Researcher: The target is a DUF1064 domain-containing protein from Sphingomonadales: MNGHIHDSRKEARRCNDLHILQSAGAIIGLRNQPRYDFHIAGRPVRMGNGQCARVTLDFAYFEIPGERAVAEDVKGRSKLADSRDWPLRRAIFKALYPEIELREIR

The starting nanobody, numbered sequentially along its chain, is: QVQLQESGGGLVQPGGSLRLSCIASGRTGRVYIMGWFRQVPGKERTFVSGINWDDDSTYYVNSVKGRFTISRDRAKNTVYLQMNSLKPEDTAVYYCAAFRFSRPGRYWGQGTQVTVSS

Here is the predicted structure of the unmutated complex.
């Protein structure tokens, strides 16, 4: 079955909430499905199939005030985040992007 | 690295207008938002306005909505802040800022003084 209906509704509700926050000026630069390709020392980290290792999260934005960069993953699962790989990708993301606060939204 | 250079500040009377410019140079291809902050001596920098480089969405703090307009010229890597109906409370050093989701995540210009007084 395509992702659980509750998961889709939860993502849709969070998207709506974030747009309200942006309209109110509490966040700026809201983007959906941000992709973060992994590079170490300027070089892409390639998987065995040749693709760059990466993580795709659900949302990213900057908070106002404070200008903190935030990335969100609703339910702890972008669709790949429920995979076996999520703990590793999460750890790598945090190591490579220490200025971005990762939030897992339940 | 991204370098930001502001211009256009000055002294104006209340009700007057100024247009600030900020030219971005260097490795600008990953800039996501450009915008303006302002700082009064002894206080923290606060957000004024921003523009999303991908989709042209604009953001304003409530105190400047309807008076300030942010825009950009993509070909020149330049962002503008048109400031109308200026008030003494708008007096500050205005800093251009660029935000990225990669390291380094934020860049600042040197600032340009705006003074609104009789």

Modeller: All structures and binding outcomes here are predictions, with no measured affinities behind them.

Researcher: In short, what should the binder mutation S102Q do to binding?

Modeller: It is expected to enhance binding, and becomes the working design. In CDR3, S102 has no steady contact, and Q102 only grazes target E99. However, neighbouring R103 gains a salt bridge to that glutamate, while binder I33 loses target G29. The benefit may therefore be indirect, through how the loop sits.

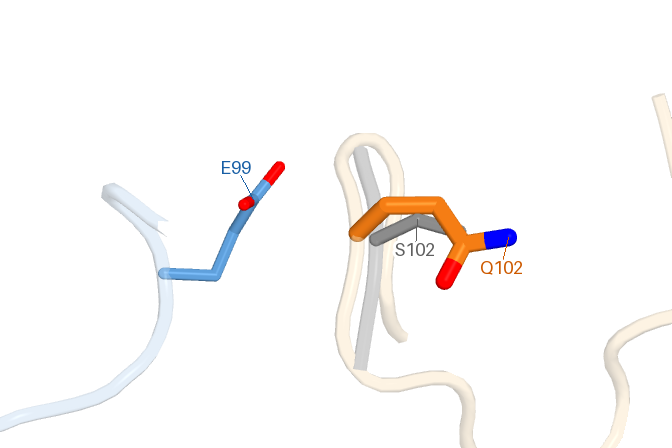
S102Q near target E99, with the old side chain gray, the new one orange and target residues blue. Each close-up shows one of several predicted models, with close polar atoms joined by dashes; the discussion ignores those that don't recur across predictions.

Researcher: Characterise the outcome of I33L with R106V.

Modeller: Predicted binding is impaired. In CDR1, L33 keeps target I28 but loses F62. In CDR3, R106 lies against target F62 and hydrogen-bonds to the E67 backbone, whereas short, nonpolar valine merely rests against E67. Binder Y59 also loses target I28 and G29. New contacts from binder R103 and P104 apparently cannot compensate, and neither mutation can be blamed alone.

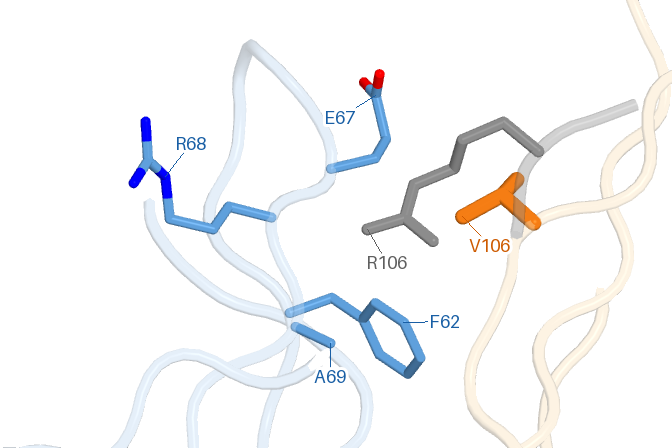
R106V with target F62, E67, R68 and A69.

Researcher: Might Y32H with Y59M bind more poorly?

Modeller: No, predicted binding is similar, and the working design stays. In CDR1, H32 keeps the tyrosine's contacts with target G29, R31 and F62, including the hydrogen bond to the G29 backbone, and adds hydrogen bonds to R31. In CDR2, M59 covers target Q22, I28 and G29 as tyrosine does. The extra bonds bring no net gain.

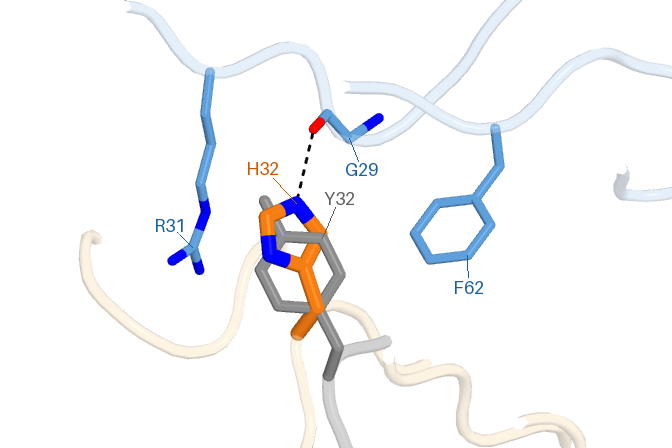
Y32H with target G29, R31 and F62.

Researcher: Would Y32R with R106K be preferred over the working design?

Modeller: No, the working design is predicted to bind far better. The variant has no reliable placement, so its contacts cannot be read. Replacing the Y32 ring with a positive charge near target R31 could be unfavourable, but this step cannot separate that from the change at 106.

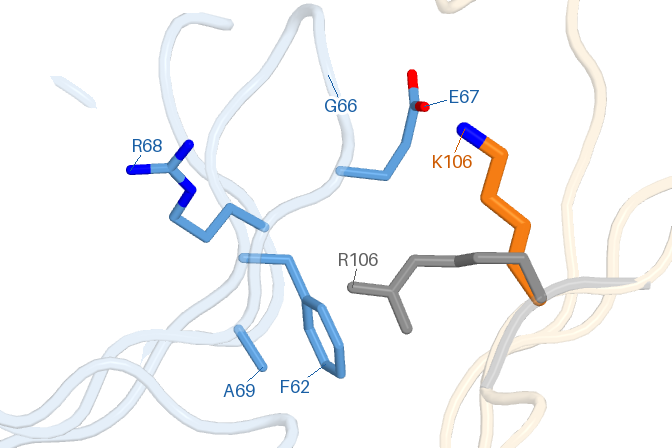
R106K, laid onto the earlier pose, with target F62, E67 and A69.

Researcher: Does binding rise after R103N?

Modeller: No, it is predicted to fall. Binder R103 touches target P98 and E99, holding the latter with a salt bridge and a backbone hydrogen bond. Shorter, neutral asparagine keeps only simple contact with E99, probably giving up those links without finding a replacement.

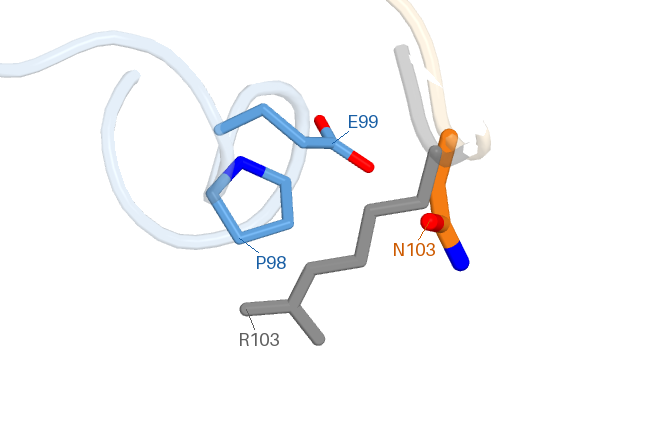
R103N with target P98 and E99.

Researcher: What effect is expected from R106G?

Modeller: It should diminish binding sharply. No dependable pose emerges. Glycine removes the side chain that meets target F62 and E67, and may loosen CDR3 too. With no other mutation present, this marks binder position 106 as important.

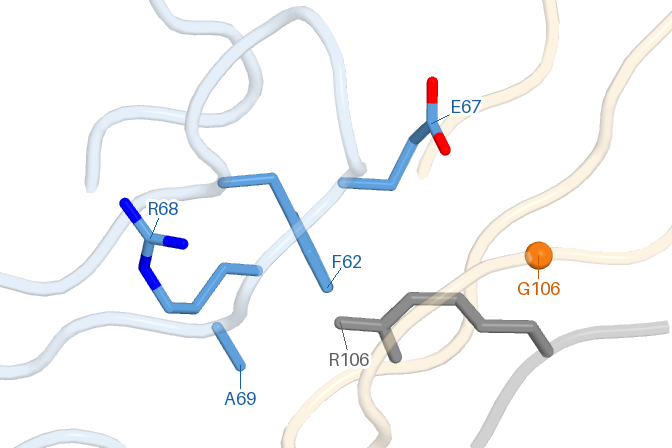
R106G with target F62, E67, R68 and A69.

Researcher: How would you characterise Y32V with F101L?

Modeller: Binding is impaired in the prediction. V32 still meets target R31 and F62, but loses G29 and its backbone hydrogen bond. In CDR3, F101 sits against target F62, A69 and I100, while L101 lies by R31 and Y36 instead. Both aromatic rings give way to smaller side chains, and either loss could matter.

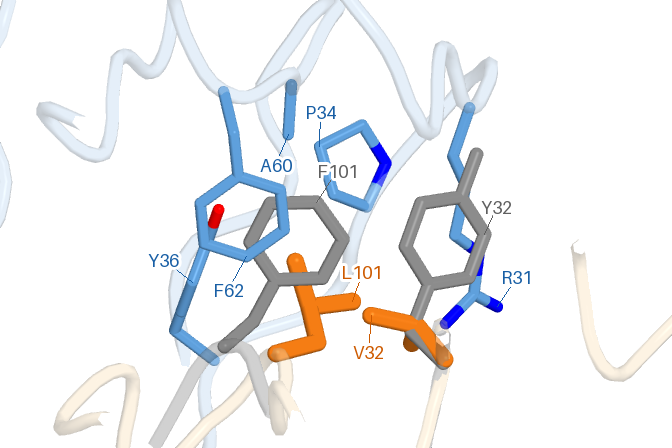
F101L and Y32V with target R31, Y36, A60 and F62.

Researcher: Might R103Y with G105R weaken binding?

Modeller: No, the pair should bind better, and both mutations carry forward. Y103 gives up the salt bridge to target E99 and settles against Y97. Position 105 has no steady contact before or after. Binder F101 moves from target F62, A69 and I100 to R31 and P34, and Q102 hydrogen-bonds to the target's R35 backbone. CDR3 seems to find a better seat, though the credit cannot be divided.

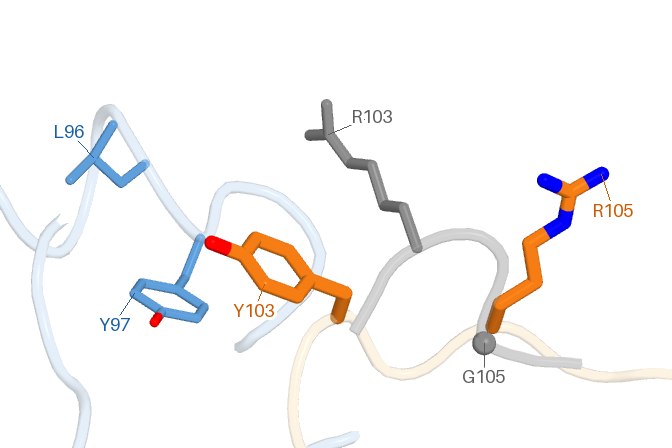
R103Y and G105R with target L96 and Y97.

Researcher: Is T58I with P104G preferable for engaging the target?

Modeller: No, the working design is expected to bind better. CDR2 position 58 makes no steady contact either way. P104 nestles among target F62, A69, E99 and I100, which glycine only skims. Binder Q102 loses its bond to target R35, although R105 gains a salt bridge to E99. Proline plausibly both fills this largely nonpolar patch and stiffens the loop, but T58I could contribute.

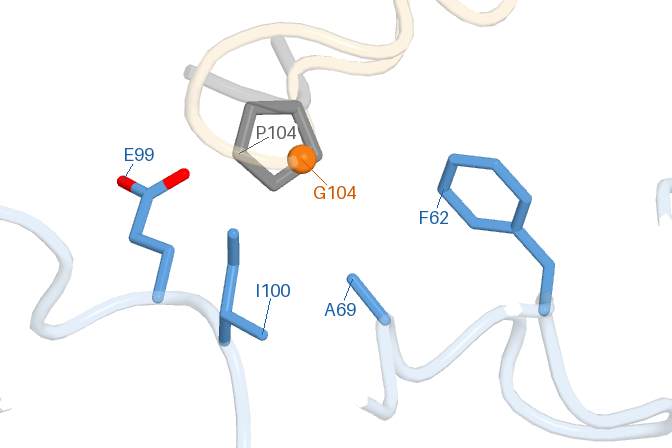
P104G with target F62, A69, E99 and I100.

Researcher: Does binding rise with F99P and Y103L?

Modeller: No, predicted binding falls steeply, leaving no trustworthy pose. In CDR3, the pair removes the F99 ring from target F62 and E67, and the Y103 ring from target Y97. Proline also restricts the backbone. Any of these changes could unseat the loop.

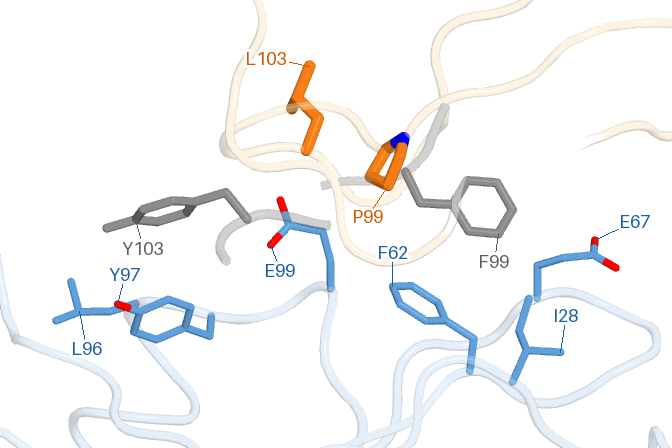
F99P and Y103L, laid onto the earlier pose, with target F62, E67 and Y97.

Researcher: What is the expected effect of D54K with Y59Q?

Modeller: They are expected to diminish binding. In CDR2, D54 forms a salt bridge with target R31; lysine reverses the charge and makes no steady contact. Q59 hydrogen-bonds to the backbone of target Q22 and I27, but loses the tyrosine's hold on G29. Binder Y32 loses its bond to G29 as well. The new bonds seem a poor exchange.

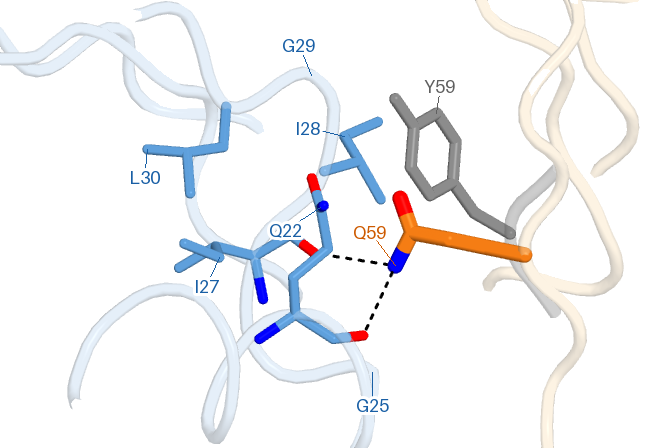
Y59Q with target Q22, I27, I28 and G29.

Researcher: Characterise Y59L with F99Y.

Modeller: Predicted binding is severely impaired, with no credible placement. Leucine cannot supply the hydroxyl with which Y59 can bond to target G29, though methionine lacks it too and is tolerated alongside Y32H. Y99 adds a hydroxyl where phenylalanine meets target F62 and E67, possibly crowding that spot. The cause remains unresolved.

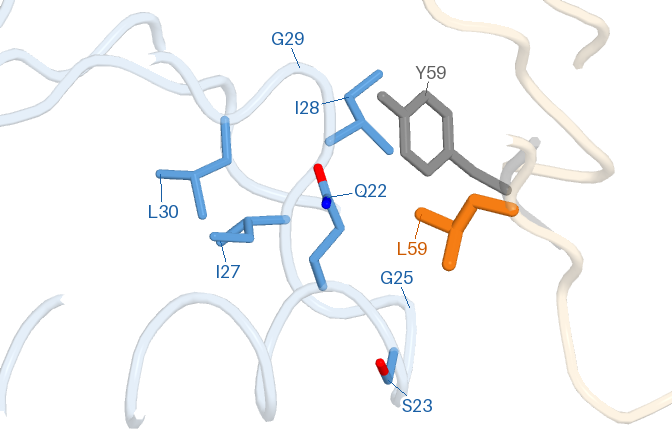
Y59L with target Q22, I28 and G29.

Researcher: Might R30I with R106K bind more poorly?

Modeller: No, it should bind better, and becomes the working design. CDR1 position 30 has no steady contact as either residue. K106 stays against target E67, exchanging arginine's backbone hydrogen bond for a salt bridge. That charge pairing is a plausible cause, although R30I could act indirectly. The earlier loss with R106K may thus reflect Y32R or the different CDR3.

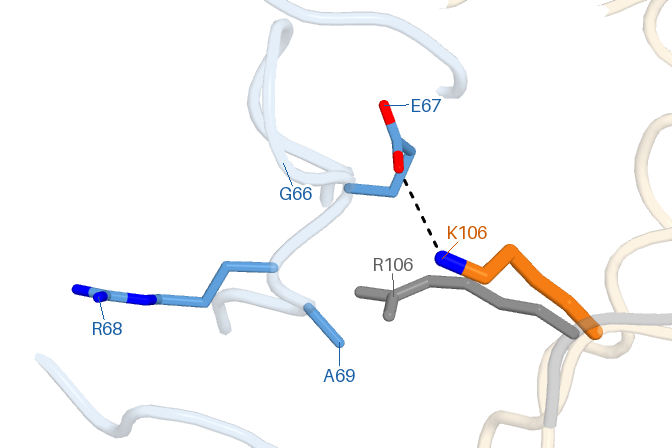
R106K with target G66, E67, R68 and A69.

Researcher: Would F101Y with Y103L be preferred?

Modeller: No, the prediction favors the working design. There, F101 spans target R31, P34, Y36 and A60; Y101 keeps only R31, adding a hydrogen bond to it. Y103 now touches target Y97 and hydrogen-bonds to H39 and the backbone of D37 and H39. Leucine loses all this and just brushes target F62 and E99. The hydroxyl seems useful at 103 and unhelpful at 101, though neither change is isolated.

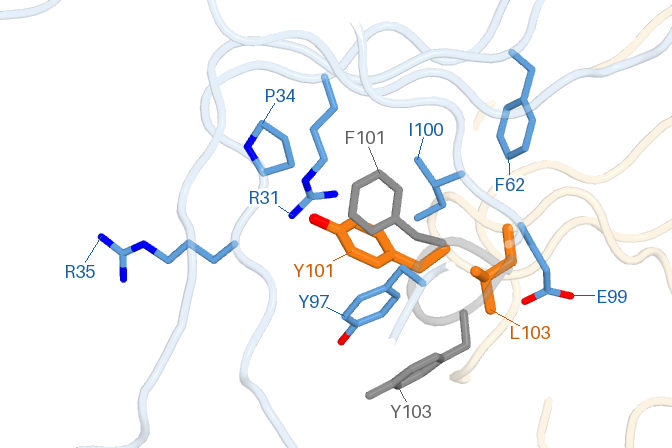
F101Y and Y103L with target R31, P34, F62, Y97 and E99.

Researcher: Determine whether binding rises after Y59H with F101L.

Modeller: No, it falls sharply in the prediction. H59 keeps only target Q22, losing I28 and G29, and L101 scarcely reaches target R31 and A60. Binder framework residue K65 loses its hydrogen bond to the target's S23 backbone. Framework contacts appear elsewhere, but both smaller side chains seem to leave their patches underfilled.

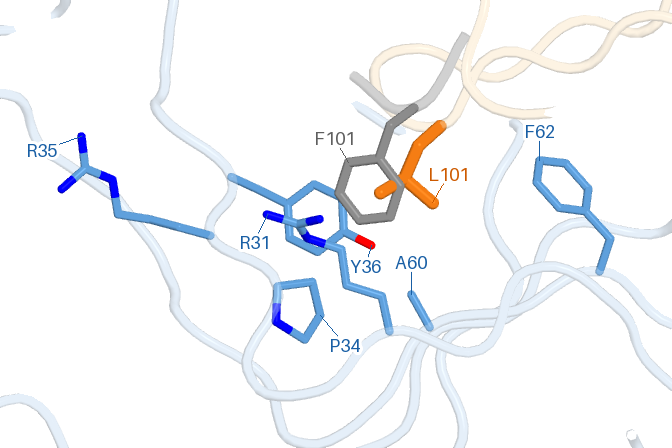
F101L with target R31, P34, Y36 and A60.

Researcher: What should Y32H do on its own?

Modeller: It is expected to diminish binding greatly. H32 loses target G29, including the hydrogen bond, and F62, retaining only a faint touch on R31. Histidine holds these contacts in the earlier step with Y59M and a different CDR3, so its tolerance appears to depend on the surrounding sequence.

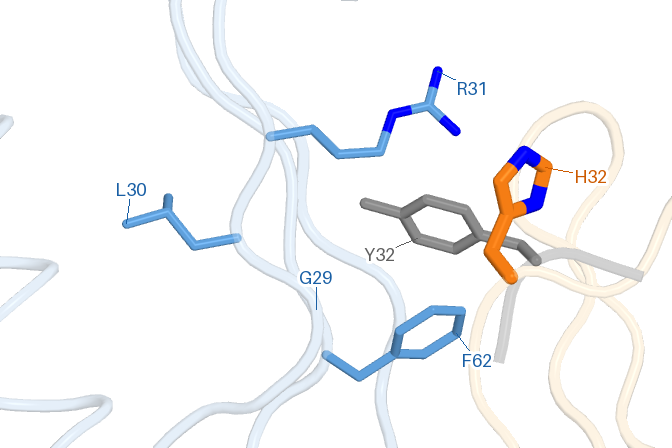
Y32H with target G29, R31 and F62.

Researcher: Characterise the outcome of N52E with F101W.

Modeller: Binding is predicted to be greatly impaired. CDR2 position 52 only skirts target G29 before and after, now brushing L30 too. W101 keeps target R31 and Y36 but loses P34 and A60. Binder Y59 loses target I28 and its bond to G29, and K65 its bond to S23. The bulkier ring or the new charge may displace the binder.

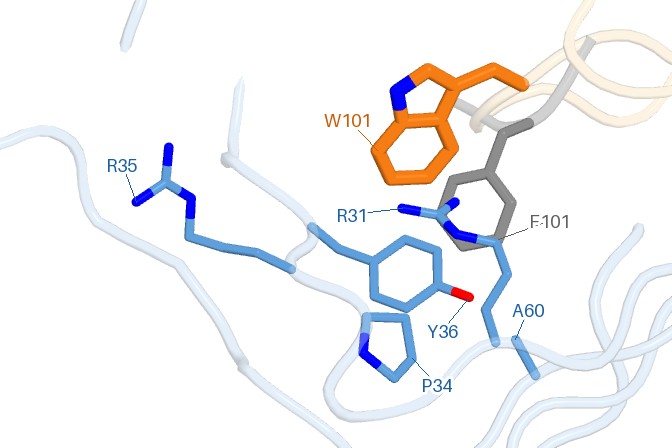
F101W with target R31, P34, Y36 and A60.

Researcher: Which design is best overall?

Modeller: It carries R30I, S102Q, R103Y, G105R and R106K, and is predicted to bind far better than the start, with a confidently modelled interface: QVQLQESGGGLVQPGGSLRLSCIASGRTGIVYIMGWFRQVPGKERTFVSGINWDDDSTYYVNSVKGRFTISRDRAKNTVYLQMNSLKPEDTAVYYCAAFRFQYPRKYWGQGTQVTVSS

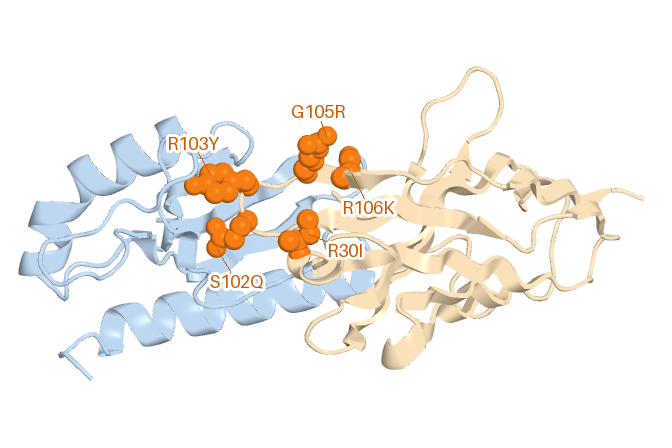
The final complex, with the target pale blue, the binder pale orange and side chains differing from the start as orange spheres.

Researcher: What does this target want from a binder?

Modeller: The predictions favor nonpolar cover over target I28 and F62, from binder I33, F47, F99 and P104, with Y32 and Y59 hydrogen-bonding to the target's G29 backbone. In CDR3, they favor phenylalanine at 101 across target R31, P34, Y36 and A60, glutamine at 102 bonding to R35 and Y97, and tyrosine at 103 reaching D37, H39 and Y97. Charges are best complementary: binder D54 opposite target R31, and a long, positive side chain at 106 beside target E67.

They disfavor shrinking 104 or 106, reversing the charge at 54, and replacing the rings at 32, 59, 99 or 101, even with other aromatics. Much of that evidence comes from paired mutations; the clearest single warnings are R106G, Y32H in the final design, and R103N in the earlier loop.